Scientist: What surface of the target does this binder cover?

Colleague: The target is a proteasome subunit from Entamoeba, and the binder, a nanobody, lies across several of its strands, the neighbouring loops and the side of a helix. The structures and outcomes we discuss are all model predictions, with no experimental test behind them.

Scientist: Here is the target: MEFTHNAYQPISLGTTIIGVVYNGGVLLGADGRTSMGSIVVNRCKNKIRMVSDSIGMCTAGTAAHSETIGDYVKHALRMYTAQTGEEPTVLAAATSIKNIIYGNKSFLSSSVVCGGYDPVNGATLYRILQSGAMKQDDICVGGSGSTYIWGYCDAHFKKNMTFEEAKQFIVTAVSLAIYRDGSSGGIIHTVNITAEGVQSEFITGDKVPVPQN

And here is the starting nanobody: QVQLQESGGGLVQAGGSLRLSCAASEHTFSIRTVGWFRQAPGKEREFVAAINHDVDYEYYADSVKGRFTISRDNAKRTQYLQMSSLKPEDTAVYYCAAAEGGTFWRRPETYDYWGQGTQVTVSS

Modelled complex:
């Protein structure tokens, strides 16, 4: 009995994180808890966090790891602004995440998608692996759910998507991961980051169209 | 239906402090963002601050950064705007707003519910 319970530890099961650059900004996405209706407030397991006014990160790990990394990055970016007088760049945020993960790899089993907008580079997106390796791309995926969606993402991602296309792309990809993982009724969290502002949205997975074939 | 009620406004001298409160009339777990806006006579309603639990972040207008702090009391389900180092240009009616779904935190038209407002007057 004990050995079967270890197979259900929540660290990797049902975790999908994704980010895309689109023609208006960065859209981040993650799966959430299945019951987000009228009962949620006390159990905030947020996979997407903001670390500055215009930079966010998705974490494929525990809520505690996400909160800890987020707090450290927020602090590092505030120091960056205090020292330089400039707003942090997405690269600065991603580099801070990389340094934290690399310096703590014995404790952290996380991968991160970091993205947002800054006036120096515009909308950019980075993936940081558990090893601390960092790569800039227009699409980044992570978490255990990424194995289910690679084919879809490879076939359907296009540069210069509109917001509506990017949202549909992310919602479909995360819904496919939820469906393939056996999690009916999942919740999808999206965070849209633009030069004009930031928008957060929750979408119920049971109402989202999924490819039937 | 959610009703928002602001309180804590009043008259204060420049350099002083006030704390505004925003309480919901009923418990709703669908509220994702609470924002504060203000409107001075003859001006458009402008963003002051917002807090969003889903992304664990507090947003401030540049004009109030370092002087205002938004916070919440989970037990009372009340949001607060602590205002310090107040200036005469902070004089306005302050409004609490809340959003259930996708909202741009700086854009008043994206919020679903609004309070009636509370007057803050900062005398020189």
């Amino acid at each position: 009995m004990e050995f079967t319970h270890n197979a259900y530890q929540p660290i990797s099961l049902g975790t999908t994180i994704i980010g895309v650059v689109y023609n208006g900004g960065v859209l981040l996405g993650a799966d959430g808890r299945t019951s987000m209706g009228s009962i949620v407030v006390n159990r905030c397991k947020n996979k997407i966090r903001m670390v500055s006014d215009s930079i966010g990160m998705c974490t494929a790990g525990t809520a505690a790891h996400s909160e800890t990394i987020g707090d450290y990055v927020k602090h590092a970016l505030r120091m960056y602004t205090a020292q330089t007088g400039e707003e942090p760049t997405v690269l600065a945020a991603a580099t801070s995440i990389k340094n934290i993960i690399y310096g703590n790899k014995s404790f952290l089993s996380s991968s991160v998608v970091c993205g947002g907008y800054d006036p120096v580079n515009g909308a950019t997106l980075y993936r940081i692996l558990q090893s601390g390796a960092m790569k800039q791309d227009d699409i980044c995926v992570g978490g255990s759910g990424s194995t289910y969606i690679w084919g879809y993402c490879d076939a359907h991602f296009k540069k210069n998507m509109t917001f509506e296309e990017a949202k549909q792309f992310i919602v479909t990809a995360v819904s496919l991961a939820i469906y393939r993982d056996g999690s009916s009724g999942g919740i999808i969290h999206t965070v849209n980051i633009t030069a004009e502002g930031v928008q957060s949205e929750f979408i119920t997975g049971d109402k989202v169209p999924v490819p039937q074939n | 239906q959610v009703q928002l009620q602001e309180s804590g406004g009043g008259l204060v001298q420049a350099g002083g402090s006030l704390r505004l409160s925003c309480a919901a009339s009923e418990h709703t777990f669908s509220i994702r963002t609470v924002g504060w806006f203000r409107q001075a006579p003859g001006k458009e309603r402008e963003f002051v601050a917002a807090i969003n639990h889903d992304v664990d972040y507090e947003y401030y207008a540049d004009s109030v950064k370092g002087r205002f702090t938004i916070s919440r009391d989970n037990a009372k389900r009340t949001q607060y705007l602590q205002m310090s180092s107040l200036k005469p240009e902070d004089t306005a009616v302050y409004y609490c707003a809340a959003a259930e779904g996708g909202t741009f935190w700086r854009r008043p038209e994206t919020y679903d519910y609004w309070g009636q407002g509370t007057q803050v007057t900062v005398s020189s």

I number each chain sequentially, without an antibody scheme, and every mutation is in the binder. In the first round, is F29L/D54K/R106Q predicted to enhance binding?

Colleague: No, predicted binding falls sharply, and the variant has no reliable placement. In the starting design, Phe29 in CDR1 only grazes the target, Asp54 in CDR2 sits against target Asn46 and Phe202, and Arg106 in CDR3 forms a salt bridge with target Asp53. Reversing one charge or removing the other could be responsible.

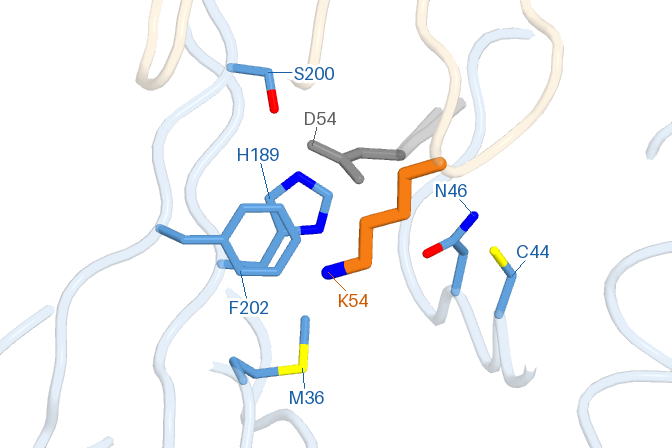
D54K laid onto the earlier pose near target Asn46, His189 and Phe202, with the old side chain gray, the new one orange and target residues blue. In every panel, a dashed line is a polar contact in that particular model; the text counts only contacts that most of the models share.

Scientist: What is the predicted effect of F29R/G102I/F104L?

Colleague: Decline. Again the model cannot place the binder with confidence. The original Phe104 in CDR3 rests on target Gly197, Val198 and Gln199, while Gly102 skims the same strand. A branched isoleucine might crowd that approach, though the three effects cannot be separated.

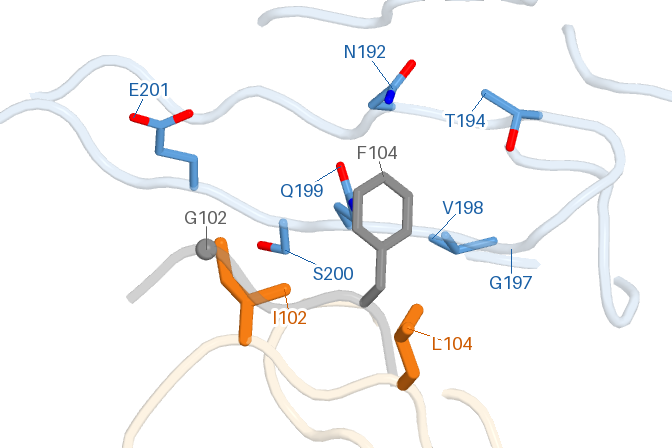
F104L and G102I beside target Gly197 through Glu201.

Scientist: Should F29W/N52D/Y57H retain, exceed or fall short of the running best's binding?

Colleague: It is predicted to fall short, with an uncertain pose. Tyr57 in CDR2 normally lies against target Met50 through Asp53 and Lys74, hydrogen bonding to the side chain and backbone of Asp53. Histidine may be too short for that job. The binder also gains a charge at 52, near target Ser200, and bulk at 29.

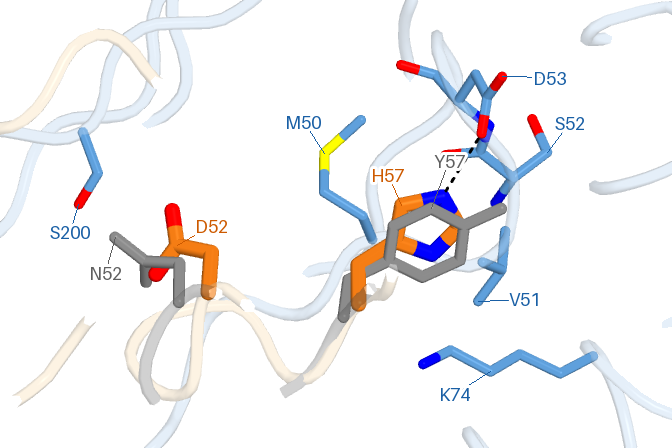
Y57H and N52D with target Met50, Asp53, Lys74 and Ser200.

Scientist: Consider R32L. Does it raise, lower or preserve predicted binding?

Colleague: It lowers it. This CDR1 position touches target Phe202 as either arginine or leucine, and binder Asp54 even gains a hydrogen bond to target Ser200. The contacts do not explain the drop.

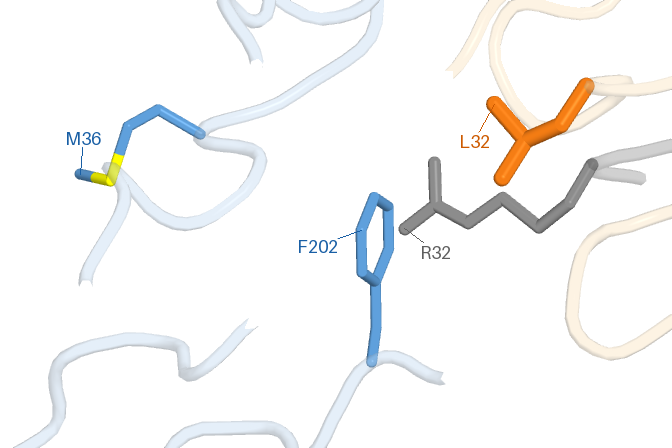
R32L beside target Met36 and Phe202.

Scientist: Is D56Y expected to enhance binding?

Colleague: No, predicted binding is about the same. Asp56 in CDR2 forms salt bridges with target Arg49 and Lys74, but is also near the like charge of target Asp71. Tyrosine instead lies against Asn46 and Arg49 and hydrogen bonds to the Asn46 backbone. The trade seems even, so we keep the starting design.

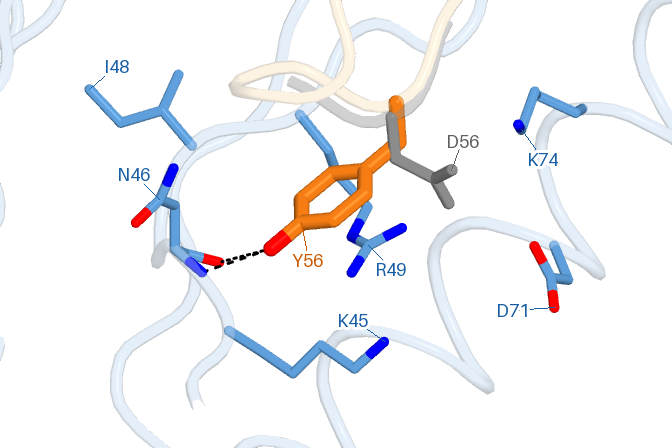
D56Y among target Asn46, Arg49, Asp71 and Lys74.

Scientist: Give me a verdict on the predicted effect of F104T.

Colleague: None, essentially. The ring's contact with target Gly197 through Gln199 gives way to a threonine hydrogen bond with the backbone of target Glu196. Binder Arg32 and Asp54 gain bonds to target Ser200, while some packing on target Phe202 and Arg49 goes. These changes may cancel, and the mutation is not kept.

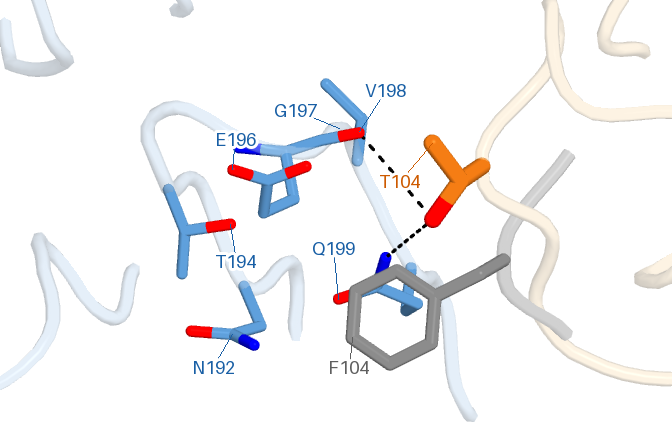
F104T beside target Glu196 through Gln199.

Scientist: How does R32L/N52Q/W105Y compare with the running best?

Colleague: It exceeds it in predicted binding and takes its place. Where Asn52 only brushed the target, the longer glutamine reaches target Val198 and hydrogen bonds to its backbone. Leu32 adds contact with target Glu201, and Tyr105 in CDR3 with target Gly197. Binder Asp54 also gains hydrogen bonds to target His189 and Ser200. Since R32L alone did worse, the benefit presumably comes from the other mutations or the combination.

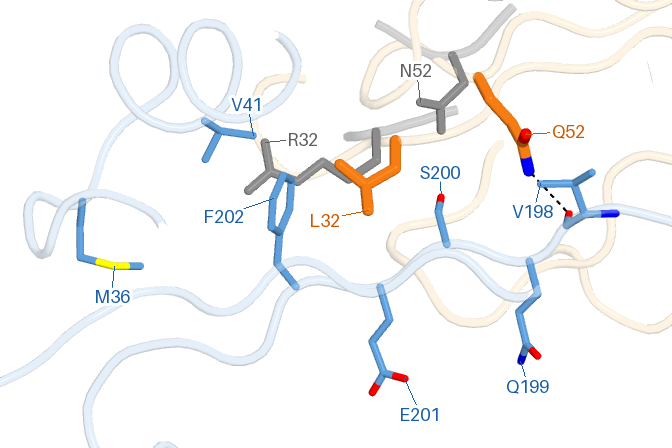
R32L and N52Q near target Val198, Ser200, Glu201 and Phe202.

Scientist: Take T33Q/D56Y/T103V. Does predicted binding rise, fall or hold?

Colleague: It rises, and all three are carried forward. Tyr56 swaps the salt bridges for packing and backbone hydrogen bonds at target Arg43 and Asn46, while staying against Arg49. Position 33 has no lasting contact before or after, and 103 remains marginal. Binder Gln52 moves from target Val198 to bond with Ser200, as does the backbone of binder Gly102. That may help, but D56Y alone was neutral earlier, and no single mutation can take the credit.

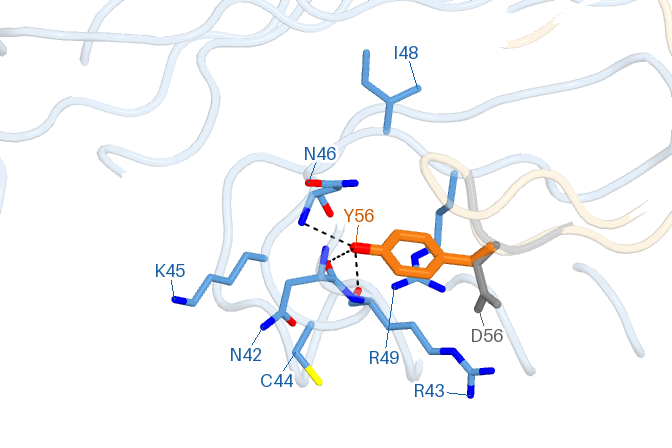
D56Y beside target Arg43, Asn46 and Arg49.

Scientist: Does the model expect D54H/G102Q/R107A to enhance binding?

Colleague: No, it predicts a large reduction, and the binder shifts. His54 lacks the aspartate's hydrogen bonds to target His189 and Ser200. Gln102 loses the glycine's backbone bonding to Ser200, and binder Gln52 lets go of that serine too. Ala107 in CDR3 gives up a salt bridge with target Glu196. Any of these losses could matter.

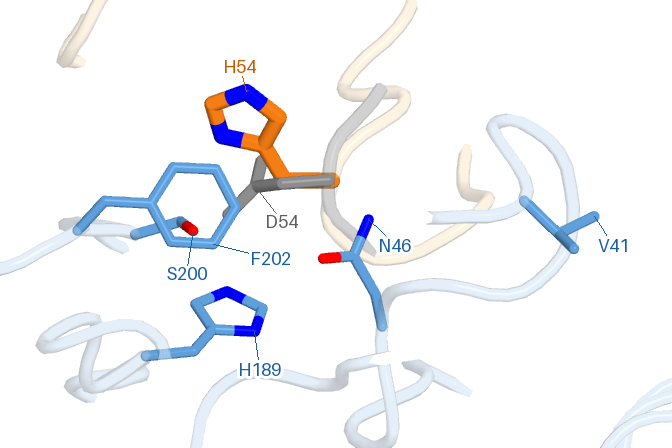
D54H near target Asn46, His189, Ser200 and Phe202.

Scientist: A verdict on the prediction on D54E/Y57F/G101A?

Colleague: Decline, and a steep one, with no dependable pose. Conservative mutations can still spoil hydrogen bond geometry. Glu54 may overshoot target His189 and Ser200, and Phe57 lacks the hydroxyl suited to bonding with target Asp53. Ala101 adds a methyl where CDR3 passes target Ser200.

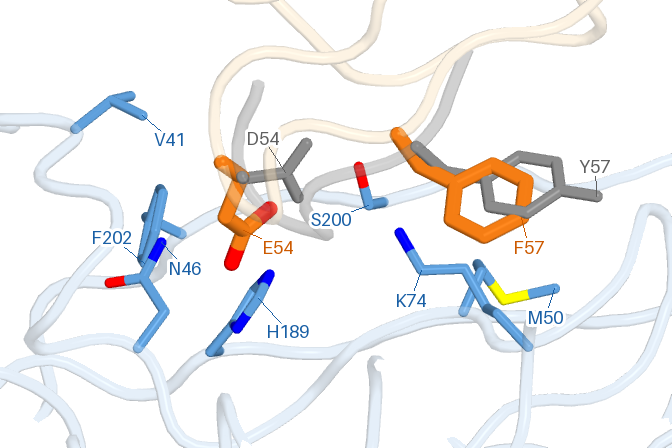
Y57F and D54E laid onto the earlier pose, with target Met50, Lys74, His189 and Ser200.

Scientist: Does Y56F retain, exceed or fall short of the running best's predicted binding?

Colleague: It roughly retains it. Phenylalanine loses the contact with target Arg43 and the hydrogen bond to the target Asn46 backbone, yet still rests on Asn46 and Arg49. The hydroxyl therefore seems dispensable. With no gain, Tyr56 stays.

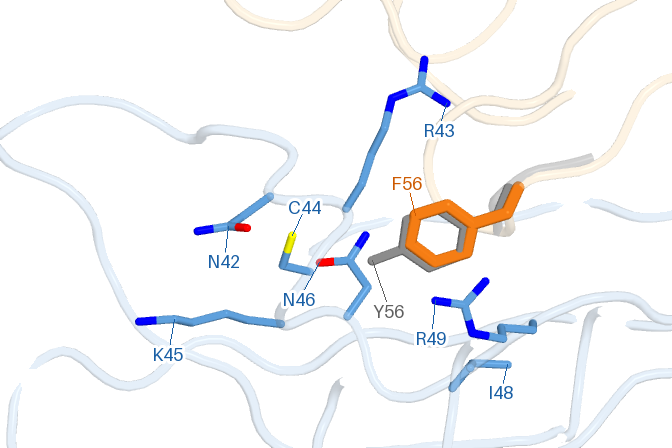
Y56F beside target Arg43, Asn46 and Arg49.

Scientist: Consider F29S/V34M/Q52N. Which way does predicted binding go?

Colleague: Far down. Returning to the shorter asparagine at 52 loses the hydrogen bond to target Ser200, although binder Asp54 gains one to target Asn46. Positions 29 and 34 have little or no target contact either way, so any harm there would probably come through the shape of CDR1.

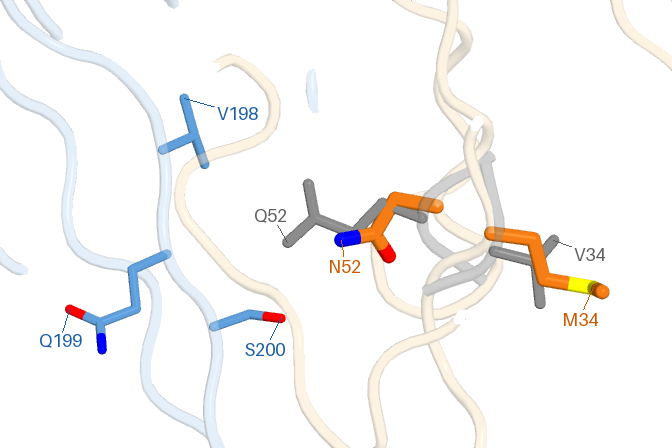
Q52N and V34M, with target Val198, Gln199 and Ser200.

Scientist: Is Q52T/D54Q/Y56Q predicted to enhance binding?

Colleague: No, it greatly reduces it, and the placement becomes uncertain. Thr52 is probably too short to reach target Ser200. Gln54 is longer than aspartate and brings no charge to target His189, and Gln56 has no ring to lay against target Arg49. Much of CDR2 changes at once, so the cause is unresolved.

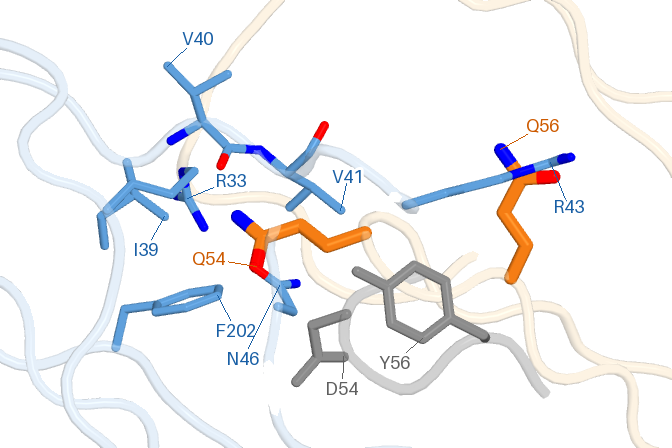
Y56Q and D54Q laid onto the earlier pose near target Arg43, Asn46 and Phe202.

Scientist: And the predicted consequence of R107K?

Colleague: Improvement, so it joins the running best. Arginine and lysine both form a salt bridge with target Glu196. The gain belongs to this mutation alone, but the contacts do not show why lysine is preferred.

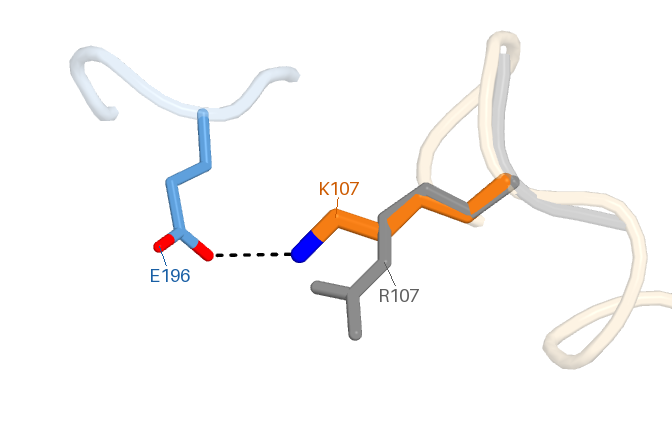
R107K beside target Glu196.

Scientist: Where does S30A/E58I/Y59F stand against the running best?

Colleague: Its predicted binding falls far short, and no trustworthy pose emerges. Before the change, Tyr59 in CDR2 rests on target Asp53, Glu58 lightly touches target Lys74 and Arg78, and Ser30 skims target Ile39 and Val40. Each mutation removes a polar group, and losing the acid near that basic helix is one possible cost.

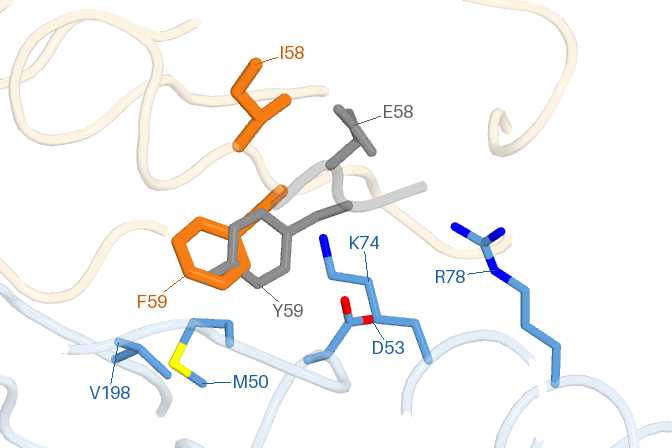
Y59F and E58I near target Asp53, Lys74 and Arg78.

Scientist: Would Y56F/Y57Q/V103H raise, lower or preserve predicted binding?

Colleague: Lower it, by a lot. Gln57 hydrogen bonds to target Asp53 and Lys74, but of the tyrosine's broad packing it keeps only target Met50. Binder Gln52 also slips from target Ser200 to Val198. Y56F alone was neutral and position 103 remains peripheral, so I suspect the missing ring at 57, though it is not isolated.

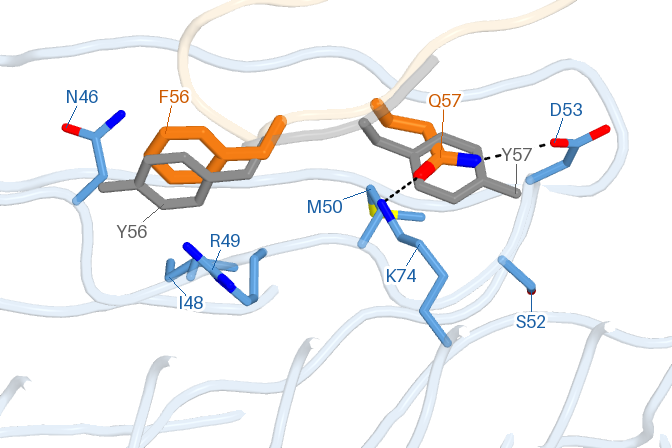
Y57Q and Y56F with target Asn46, Arg49, Met50, Asp53 and Lys74.

Scientist: Should L32H/Y59V/Y105V enhance binding?

Colleague: No, the model predicts much weaker binding in a shifted pose. None of the new residues holds a steady contact. Leu32's packing on target Phe202 goes, as do Tyr59's contact and Tyr105's faint one with target Asp53. Binder Gln52 and Asp54 also lose their bonds to target Ser200 and His189 respectively, suggesting that outer residues help position the central ones.

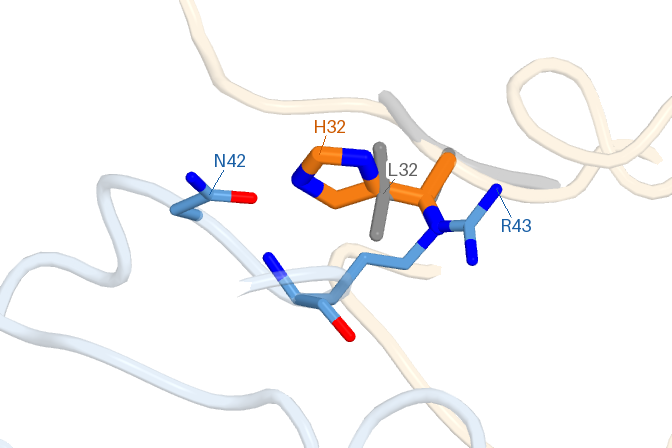
L32H with the old binder laid onto the new pose, near target Asn42 and Arg43.

Scientist: What verdict describes the prediction for F29M/Y57R/Y105T?

Colleague: Decline, a large one, without a settled pose. Phe29 and Tyr105 make little or no contact in the running best, whereas Tyr57 makes extensive contact. Arginine there could pair with target Asp53, but it loses the ring and puts a positive charge near target Lys74. That is plausible as a cause, though the other mutations may contribute.

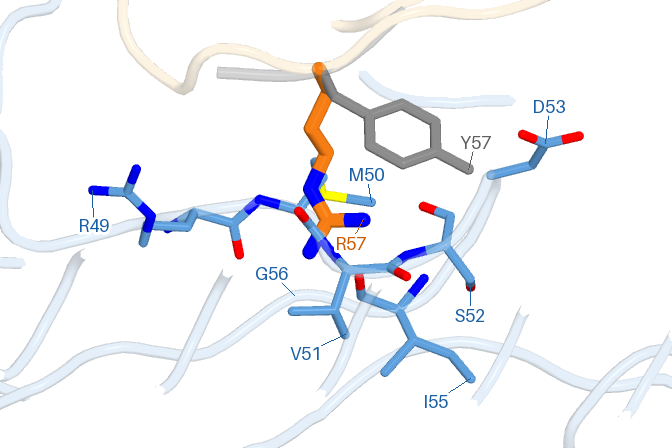
Y57R laid onto the earlier pose beside target Arg49 through Asp53.

Scientist: Which design comes out best overall?

Colleague: The one carrying R32L/T33Q/N52Q/D56Y/T103V/W105Y/R107K. It is predicted to bind far better than the start, with a confidently modelled interface. Its sequence is: QVQLQESGGGLVQAGGSLRLSCAASEHTFSILQVGWFRQAPGKEREFVAAIQHDVYYEYYADSVKGRFTISRDNAKRTQYLQMSSLKPEDTAVYYCAAAEGGVFYRKPETYDYWGQGTQVTVSS

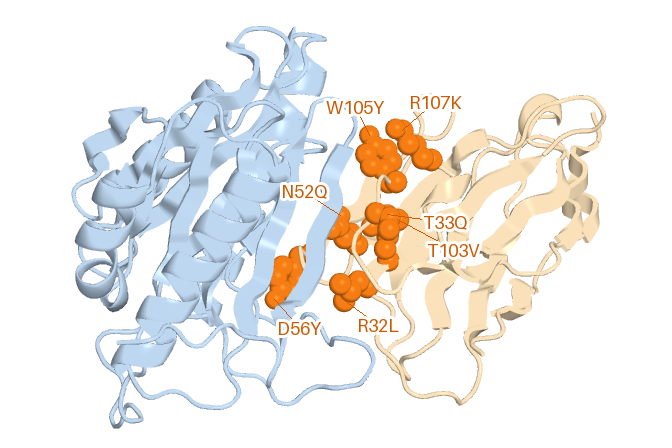
The whole final complex, with the target pale blue, the binder pale orange and side chains that differ from the start as orange spheres.

Scientist: So what does this target want from a binder?

Colleague: The predictions favor an interface centered on CDR2. That means a glutamine at 52 long enough to reach target Ser200, a short acid at 54 for target His189 and Ser200, and a tyrosine at 57 offering both a ring and a hydroxyl to the stretch ending at target Asp53. Binder Val55, never varied, pairs its backbone with target Met50. Position 56 is more forgiving, accepting either aromatic ring tried or, in the starting design, aspartate.

Around that center, they favor glycine at 102 against target Ser200, lysine at 107 for target Glu196, and tyrosine at 59 on target Asp53. Leu32 covers target Phe202 but is favored only with its accompanying mutations, and Phe104 covers target Gly197 through Gln199, although threonine was tolerated early on.

They argue against replacing binder Asp54, Tyr57 or Tyr59, shortening Gln52, or enlarging Gly102. Every such variant is predicted to bind worse, but each carries other mutations too, so those warnings remain inferences.